The target is the 30S processome protein Utp24 from Thermoproteota.

Target sequence: MEAHRMGSDKIAKRTLVLLDSNALLQLYKGVHLFEDIESALESSPEYICPDAILNELEKLSVGKGEIMRAAKLALEIAREKCKTIVTGEESGDRALIKLAAYLSEKGERVLVATSDRELRRKLSILGIKTAYYRESQHRFEVEAKDVL

Starting nanobody, numbered sequentially along the chain: EVQLVESGGGLVEAGGSLRLSCVASGLTFSDYSMAWFRQVPGQEREFVSHITRRGEFTYYADSVKGRFTISRDNAKNAMYLQMNELKPDDTAVYYCAASTSDSPFLTDPDDFEFWGQGTQVTVSS

A model of the two together, with the target as the first chain:
């Protein structure tokens, strides 16, 4: 592999960031979700939203009050920022776990942005790192940063 | 020798539907992720949709989301594209393609090792 074999070595391995609905909903509160993650990673990752996450936001966006407004903003931004992958799972948590495990098994660098403690625990068992909202800091923090 | 053969193309009025099929031979079909691409004369091939080896994940170009559905039947060595709400802009030759890569958002034509001969889809207004 003369000049070609350097695909993974030449191209910095980008981090794949899967977004949970609860992380996206923080955008309405002025939380700088993407900037916080990008600063912590010191790179521009690829953002991925399983279809179940968009479906959850759509359901919330037809409701009432502040959560409806937060969901509408989250949905608009997710549609612009995320690659949407259809997973066959109706539950956001199951879709995130399924996709993250799959990508990790293929050797991708995977991060899941979620503040759901039970989901973070399940992902930790699988060795998958998370970014989570830290209320005391009013920002997202990345669990144990990976060096590229 | 590997062969991918598309079928199901034709002429249809805007708003109509077509179902494309791609039948594979000469390979172990379940070892390959599959995609549809399309091409208008004088333009580069455009990604349409991708499906992983076992159908766990599918991915669509923005221009076809919600209108097209990719599927596969590994027992029949076949992949399908259901195309609904067709528009004149969907007019193209549609190609099936196969890759040993199983990334769920594989969109670059250079990542696909095998290609079919194509089937024409023409959408009249």
């Amino acid at each position: 592999m003369e000049a070609h074999r350097m695909g993974s070595d030449k191209i910095a391995k980008r981090t794949l960031v899967l977004l949970d609905s609860n992380a996206l909903l923080q955008l309405y509160k002025g939380v700088h979700l993407f900037e916080d993650i990008e600063s912590a990673l010191e790179s521009s990752p690829e953002y991925i939203c399983p279809d179940a996450i968009l479906n959850e936001l759509e359901k919330l966006s037809v409701g009432k009050g502040e959560i409806m407004r937060a969901a509408k903003l989250a949905l608009e931004i997710a549609r612009e920022k995320c690659k949407t992958i259809v997973t066959g799972e109706e539950s956001g948590d199951r879709a995130l776990i399924k996709l993250a495990a799959y990508l990790s098994e293929k050797g991708e660098r995977v991060l899941v942005a979620t503040s759901d403690r039970e989901l973070r625990r399940k992902l930790s068992i699988l060795g998958i790192k998370t970014a989570y909202y830290r209320e005391s800091q009013h920002r997202f923090e990345v669990e144990a940063k990976d060096v590229l | 020798e590997v062969q991918l053969v598309e079928s199901g193309g034709g002429l249809v009025e805007a708003g109509g539907s077509l179902r494309l099929s791609c039948v594979a031979s000469g390979l172990t079909f379940s070892d390959y992720s599959m995609a549809w691409f399309r091409q208008v004369p004088g333009q580069e091939r455009e990604f349409v949709s991708h499906i992983t080896r076992r159908g766990e994940f599918t991915y669509y170009a923005d221009s076809v989301k919600g209108r097209f559905t990719i599927s596969r039947d590994n027992a029949k060595n076949a992949m399908y594209l259901q195309m609904n709400e067709l528009k004149p802009d969907d007019t193209a030759v549609y190609y099936c393609a196969a890759s040993t890569s199983d990334s769920p958002f594989l969109t670059d034509p250079d990542d696909f090792e095998f290609w079919g001969q194509g089937t024409q889809v023409t959408v009249s207004s």

All structures and outcomes here are computed rather than measured, and come from evaluating the interfaces of predicted complexes.

## Candidate 1

Q: Does the E56G variant retain less affinity than the starting nanobody, our first reference?

A: Yes, it is predicted to retain less. Binder Glu56, in CDR2, only grazes target Val86, Thr87, Lys98 and Tyr102, and glycine loses just the touch on Tyr102. That explains little, though a more flexible loop may contribute. Glu56 stays.

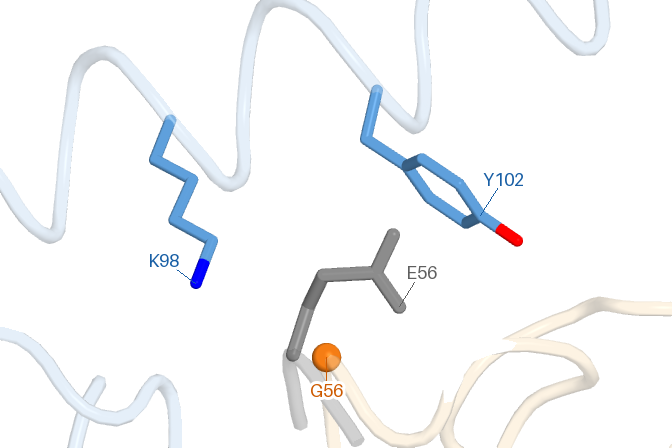
E56G near target Lys98 and Tyr102, with the old residue gray, the new orange and the target's residues blue. Dashes in these pictures mark polar contacts in a single prediction; the text counts only contacts that most of the models share.

## Candidate 2

Q: Verdict on F105Y+D111E?

A: Beneficial, as modelled, and this becomes the reference. In CDR3, Tyr105 keeps the phenylalanine's contacts with target Ile48, Lys83 and Ile85 but loses Leu16. Binder position 111 makes no lasting contact before or after. The contacts do not explain the gain, and neither mutation can be credited alone.

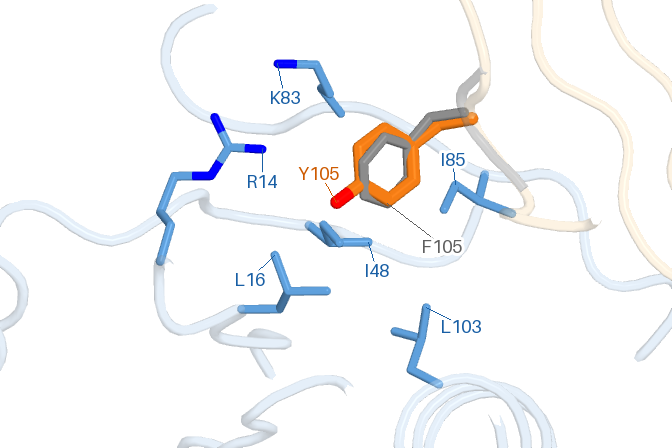
F105Y among target Leu16, Ile48, Lys83 and Ile85.

## Candidate 3

Q: Does Y105L represent an improvement in binding?

A: No; predicted binding is about the same. Leucine rests against target Ile48, Lys83 and Ile85 as tyrosine does, suggesting that this largely hydrophobic patch does not require a ring. The reference keeps Tyr105.

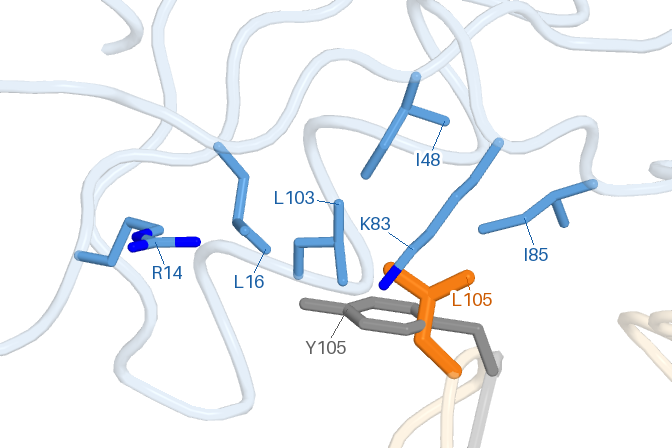
Y105L beside target Ile48, Lys83 and Ile85.

## Candidate 4

Q: If F57W were the only difference from the reference, would binding remain the same?

A: No, it would be expected to fall sharply. Binder Phe57, in CDR2, nestles among target Ile85, Thr87, Lys98, Leu99 and Tyr102. With tryptophan, the nanobody cannot be placed reliably, perhaps because the larger ring does not fit. Phe57 stays.

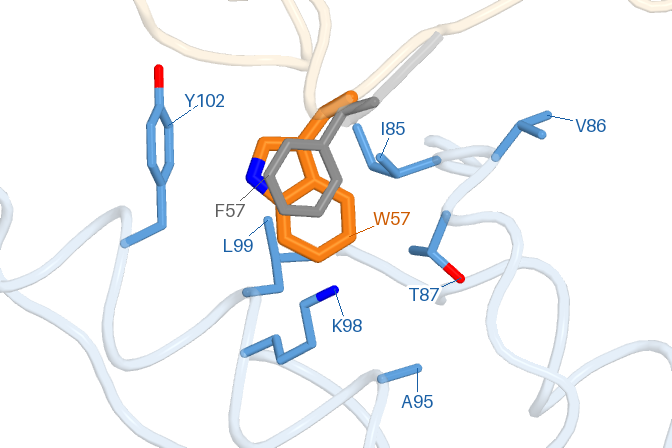
F57W with target Ile85, Thr87, Lys98, Leu99 and Tyr102.

## Candidate 5

Q: Is R54S+S103F+P104L+D110G worse at binding than the reference?

A: No, it is predicted to be better, and all four mutations carry forward. In CDR3, Phe103 reaches target Leu16 and Glu108, where serine had no stable contact. Leu104, like the proline before it, meets target Ile85, Leu99, Tyr102 and Leu103. Binder positions 54 and 110 remain uninvolved. Extra buried hydrophobic surface plausibly helps, but the pose shifts too, and no mutation is isolated.

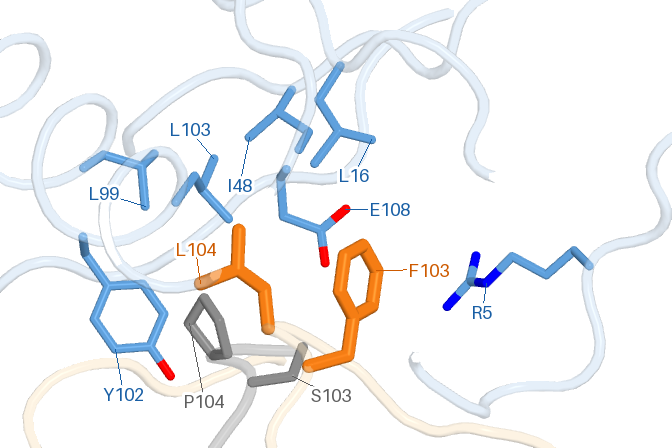
P104L and S103F near target Leu16, Leu99, Tyr102, Leu103 and Glu108.

## Candidate 6

Q: Tighter or looser binding after F103L+Y105R?

A: Much looser, in the prediction. At binder position 103, leucine loses target Leu16 and only brushes Glu108. In the reference, Tyr105 now hydrogen-bonds to target Glu46 and lies against Lys83 and Ile85. Arginine forms a salt bridge with Glu46, but loses Ile85 and brings positive charge beside Lys83, and the pose shifts. Lost packing and repulsion may outweigh the bridge. Neither mutation is kept.

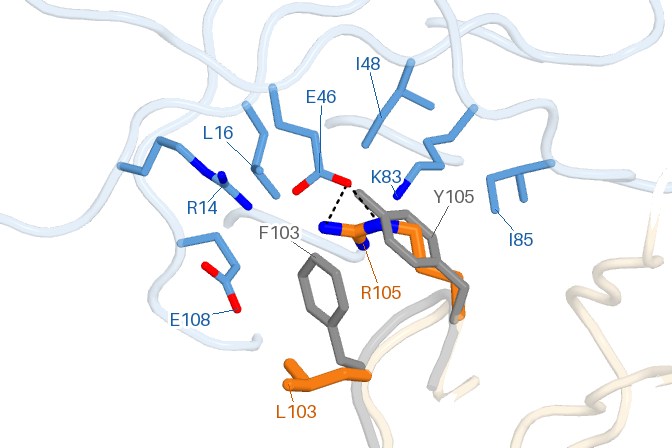
Y105R and F103L with target Leu16, Glu46, Lys83, Ile85 and Glu108.

## Candidate 7

Q: Does the F57P variant retain less affinity than the reference?

A: Yes, far less is predicted, and no dependable pose emerges. Proline removes the ring lying between the target's Ile85 strand and Tyr102 helix. It may also distort neighboring binder Thr58, whose backbone hydrogen-bonds to that of target Val86. The reference stands.

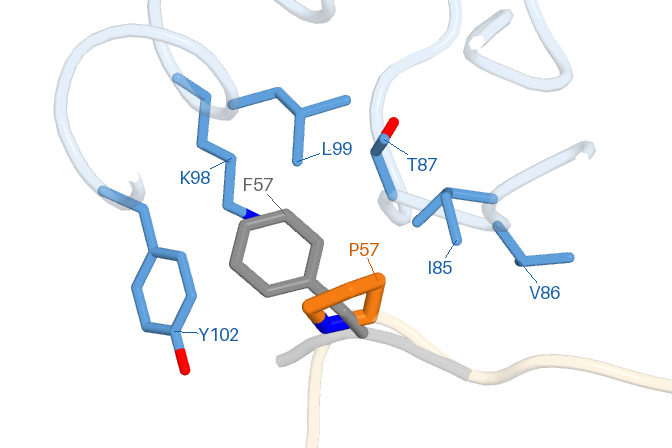
F57P laid onto the reference pose, near target Ile85, Val86, Leu99 and Tyr102.

## Candidate 8

Q: Verdict on D102L+E111G?

A: Strongly detrimental in the model, which finds no convincing placement. Binder Asp102, in CDR3, makes backbone and side-chain hydrogen bonds to target Tyr102 and a salt bridge with Lys106. Leucine's side chain can form neither kind of bond. Binder Glu111 merely skims target Gly7, so D102L is the likelier cause, though untested alone. Both are dropped.

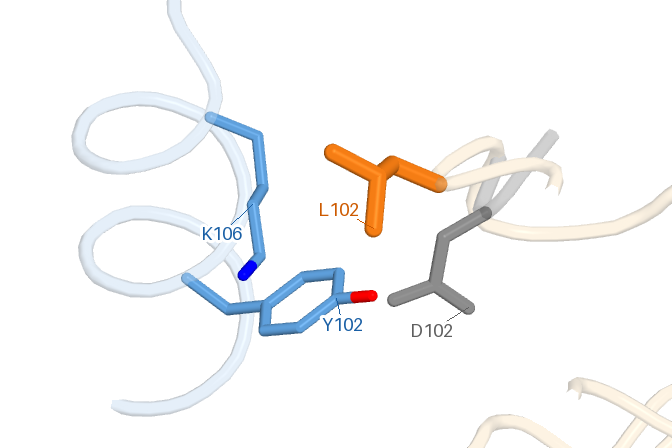
D102L beside target Tyr102 and Lys106.

## Candidate 9

Q: Does T52I represent an improvement in binding?

A: Yes, a predicted improvement, and the new reference. In CDR2, threonine hardly reaches target Tyr102, whereas the larger, nonpolar isoleucine packs against it. Elsewhere, binder Glu56 gains a salt bridge with target Lys98, Asp102 presses against target Lys106, and Tyr105 regains target Ile48. Better filling beside Tyr102 may settle both loops.

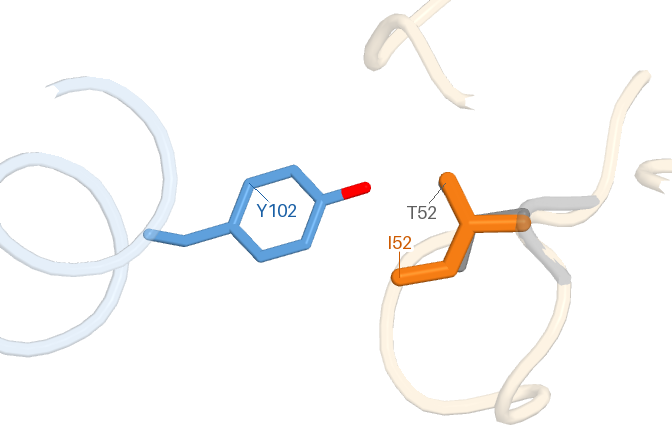
T52I next to target Tyr102.

## Candidate 10

Q: If I52V+R53N+F57L+Y59L were the only changes, would binding remain the same?

A: No, computed binding drops steeply, and the nanobody sits differently. Binder positions 52 and 57 lose their hold on the target. Tyr59, also in CDR2, lies along target Lys83, Thr84 and Ile85, but its replacement meets Leu126 instead. Removing Arg53's positive charge from beside target Lys106 does not rescue the set. Shrinking three packing residues probably costs too much, and the reference is unchanged.

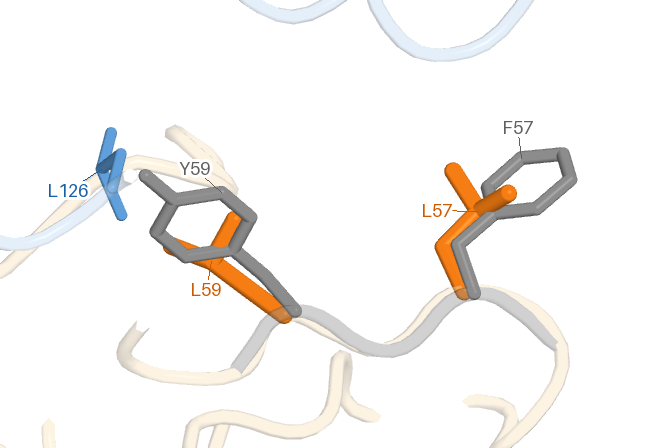
F57L and Y59L with target Leu126, the reference binder laid onto the new pose.

## Candidate 11

Q: Is I52V+F57Y+D102G+Y105F worse at binding than the reference?

A: Yes, it is predicted to be far worse, with no trustworthy pose. The mutations shorten binder Ile52 beside target Tyr102, add a hydroxyl at closely packed position 57, and remove the groups that bond to target Lys106 and Glu46. Their effects cannot be separated, and none is kept.

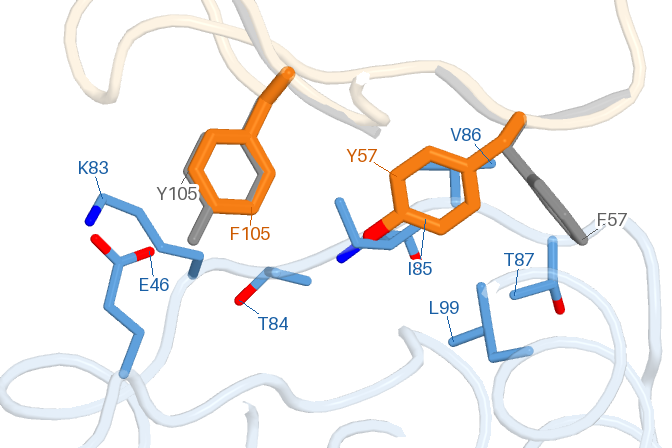
F57Y and Y105F laid onto the reference pose, near target Glu46, Lys83, Ile85 and Leu99.

## Candidate 12

Q: Tighter or looser after I52W+E56W+F57T+L104Y?

A: Far looser, by prediction, and the binding position becomes uncertain. The binder gives up its Phe57 ring and Glu56's salt bridge to target Lys98, while bulkier residues at 52 and 104 may crowd target Tyr102. Any of these could contribute. The reference holds.

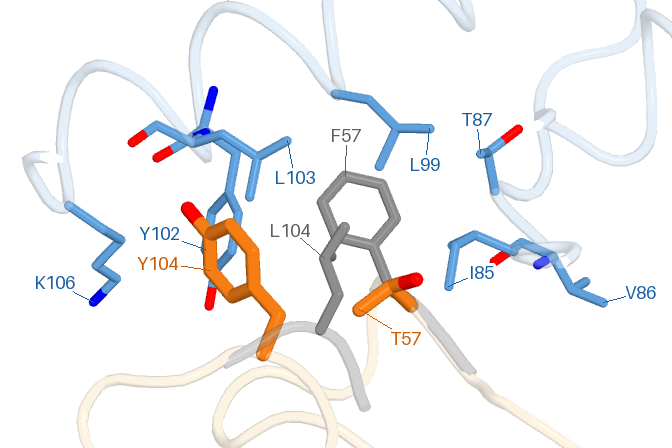
L104Y and F57T laid onto the reference pose, among target Ile85, Leu99, Tyr102 and Leu103.

## Candidate 13

Q: Does the L104F variant retain less affinity than the reference?

A: Yes, its modelled affinity is much lower. Phenylalanine keeps target Ile85 and Leu103 and adds Ile48, but loses Leu99 and Tyr102. The pose shifts, and binder Glu56, Asp102 and Tyr105 lose their packing against target Lys98, Lys106 and Ile48, respectively. The ring seems too bulky here, and Leu104 stays.

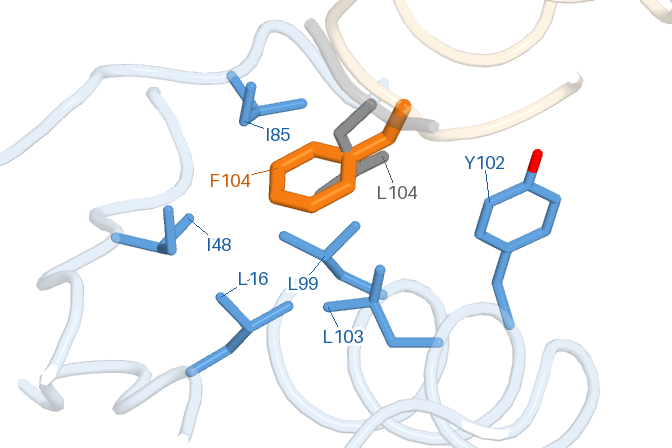
L104F among target Ile48, Ile85, Leu99, Tyr102 and Leu103.

## Candidate 14

Q: Verdict on D102I?

A: Highly detrimental, as computed, leaving no reliable pose. Isoleucine lacks the carboxylate that bonds to target Tyr102 and Lys106. This mutation stands alone, strengthening the inference that the site favors a small, negatively charged side chain over a hydrophobic one. Binder Asp102 stays.

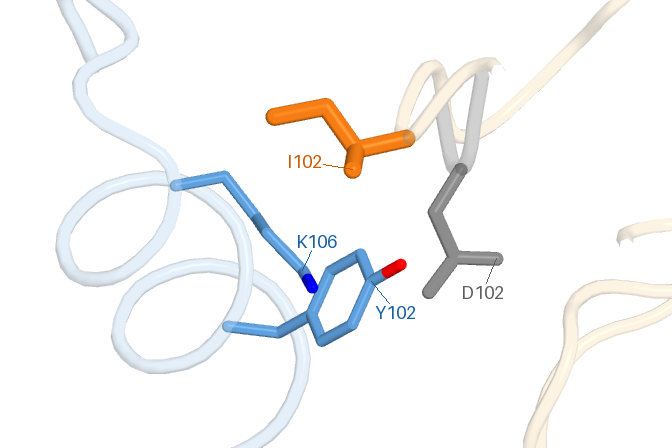
D102I laid onto the reference pose, beside target Tyr102 and Lys106.

## Candidate 15

Q: Does T58V+Y105I represent an improvement in binding?

A: No, a predicted regression. Binder Val58 preserves the backbone hydrogen bond to target Val86. Ile105 keeps target Lys83 and Ile85 but loses Ile48 and the hydrogen bond to Glu46. Binder Asp102 also loses a hydrogen bond to target Tyr102, and Phe103 no longer packs against target Leu16 and Glu108. The losses cluster in CDR3, pointing to Y105I without proving it. Neither mutation is kept.

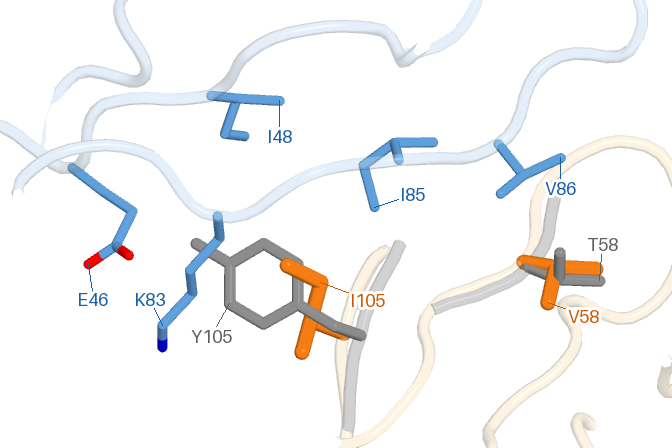
Y105I and T58V with target Glu46, Ile48, Lys83, Ile85 and Val86.

## What the predictions favor

The best design is candidate 9, predicted to bind far better than the start, with a confidently modelled interface. It carries T52I+R54S+S103F+P104L+F105Y+D110G+D111E.

Final sequence: EVQLVESGGGLVEAGGSLRLSCVASGLTFSDYSMAWFRQVPGQEREFVSHIIRSGEFTYYADSVKGRFTISRDNAKNAMYLQMNELKPDDTAVYYCAASTSDFLYLTDPGEFEFWGQGTQVTVSS

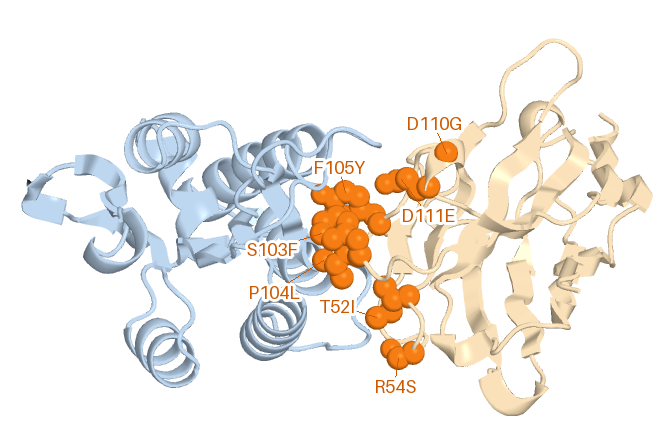
The final complex, with the target pale blue, the binder pale orange and side chains that differ from the start as orange spheres.

The predictions favor a binder that covers the hydrophobic surface around target Ile85, Leu99 and Tyr102 with closely fitting side chains. In CDR2, that means phenylalanine at 57 and isoleucine at 52, with Glu56 pairing with target Lys98. Binder Thr58 bonds through its backbone to target Val86, while Tyr59 and framework Tyr60 lie along the same strand.

In CDR3, they favor aspartate at 102, facing target Tyr102 and Lys106, and leucine at 104. Phenylalanine at 103 extends the packing, though it is never tested alone. Position 105 suits tyrosine, which can reach target Glu46, although leucine does about as well in an earlier background.

They disfavor larger rings at binder positions 57 and 104, proline at 57, glycine at 56 and hydrophobic replacements for Asp102. Arginine at 105, close to target Lys83, also looks best avoided, though that evidence comes from a pair of mutations.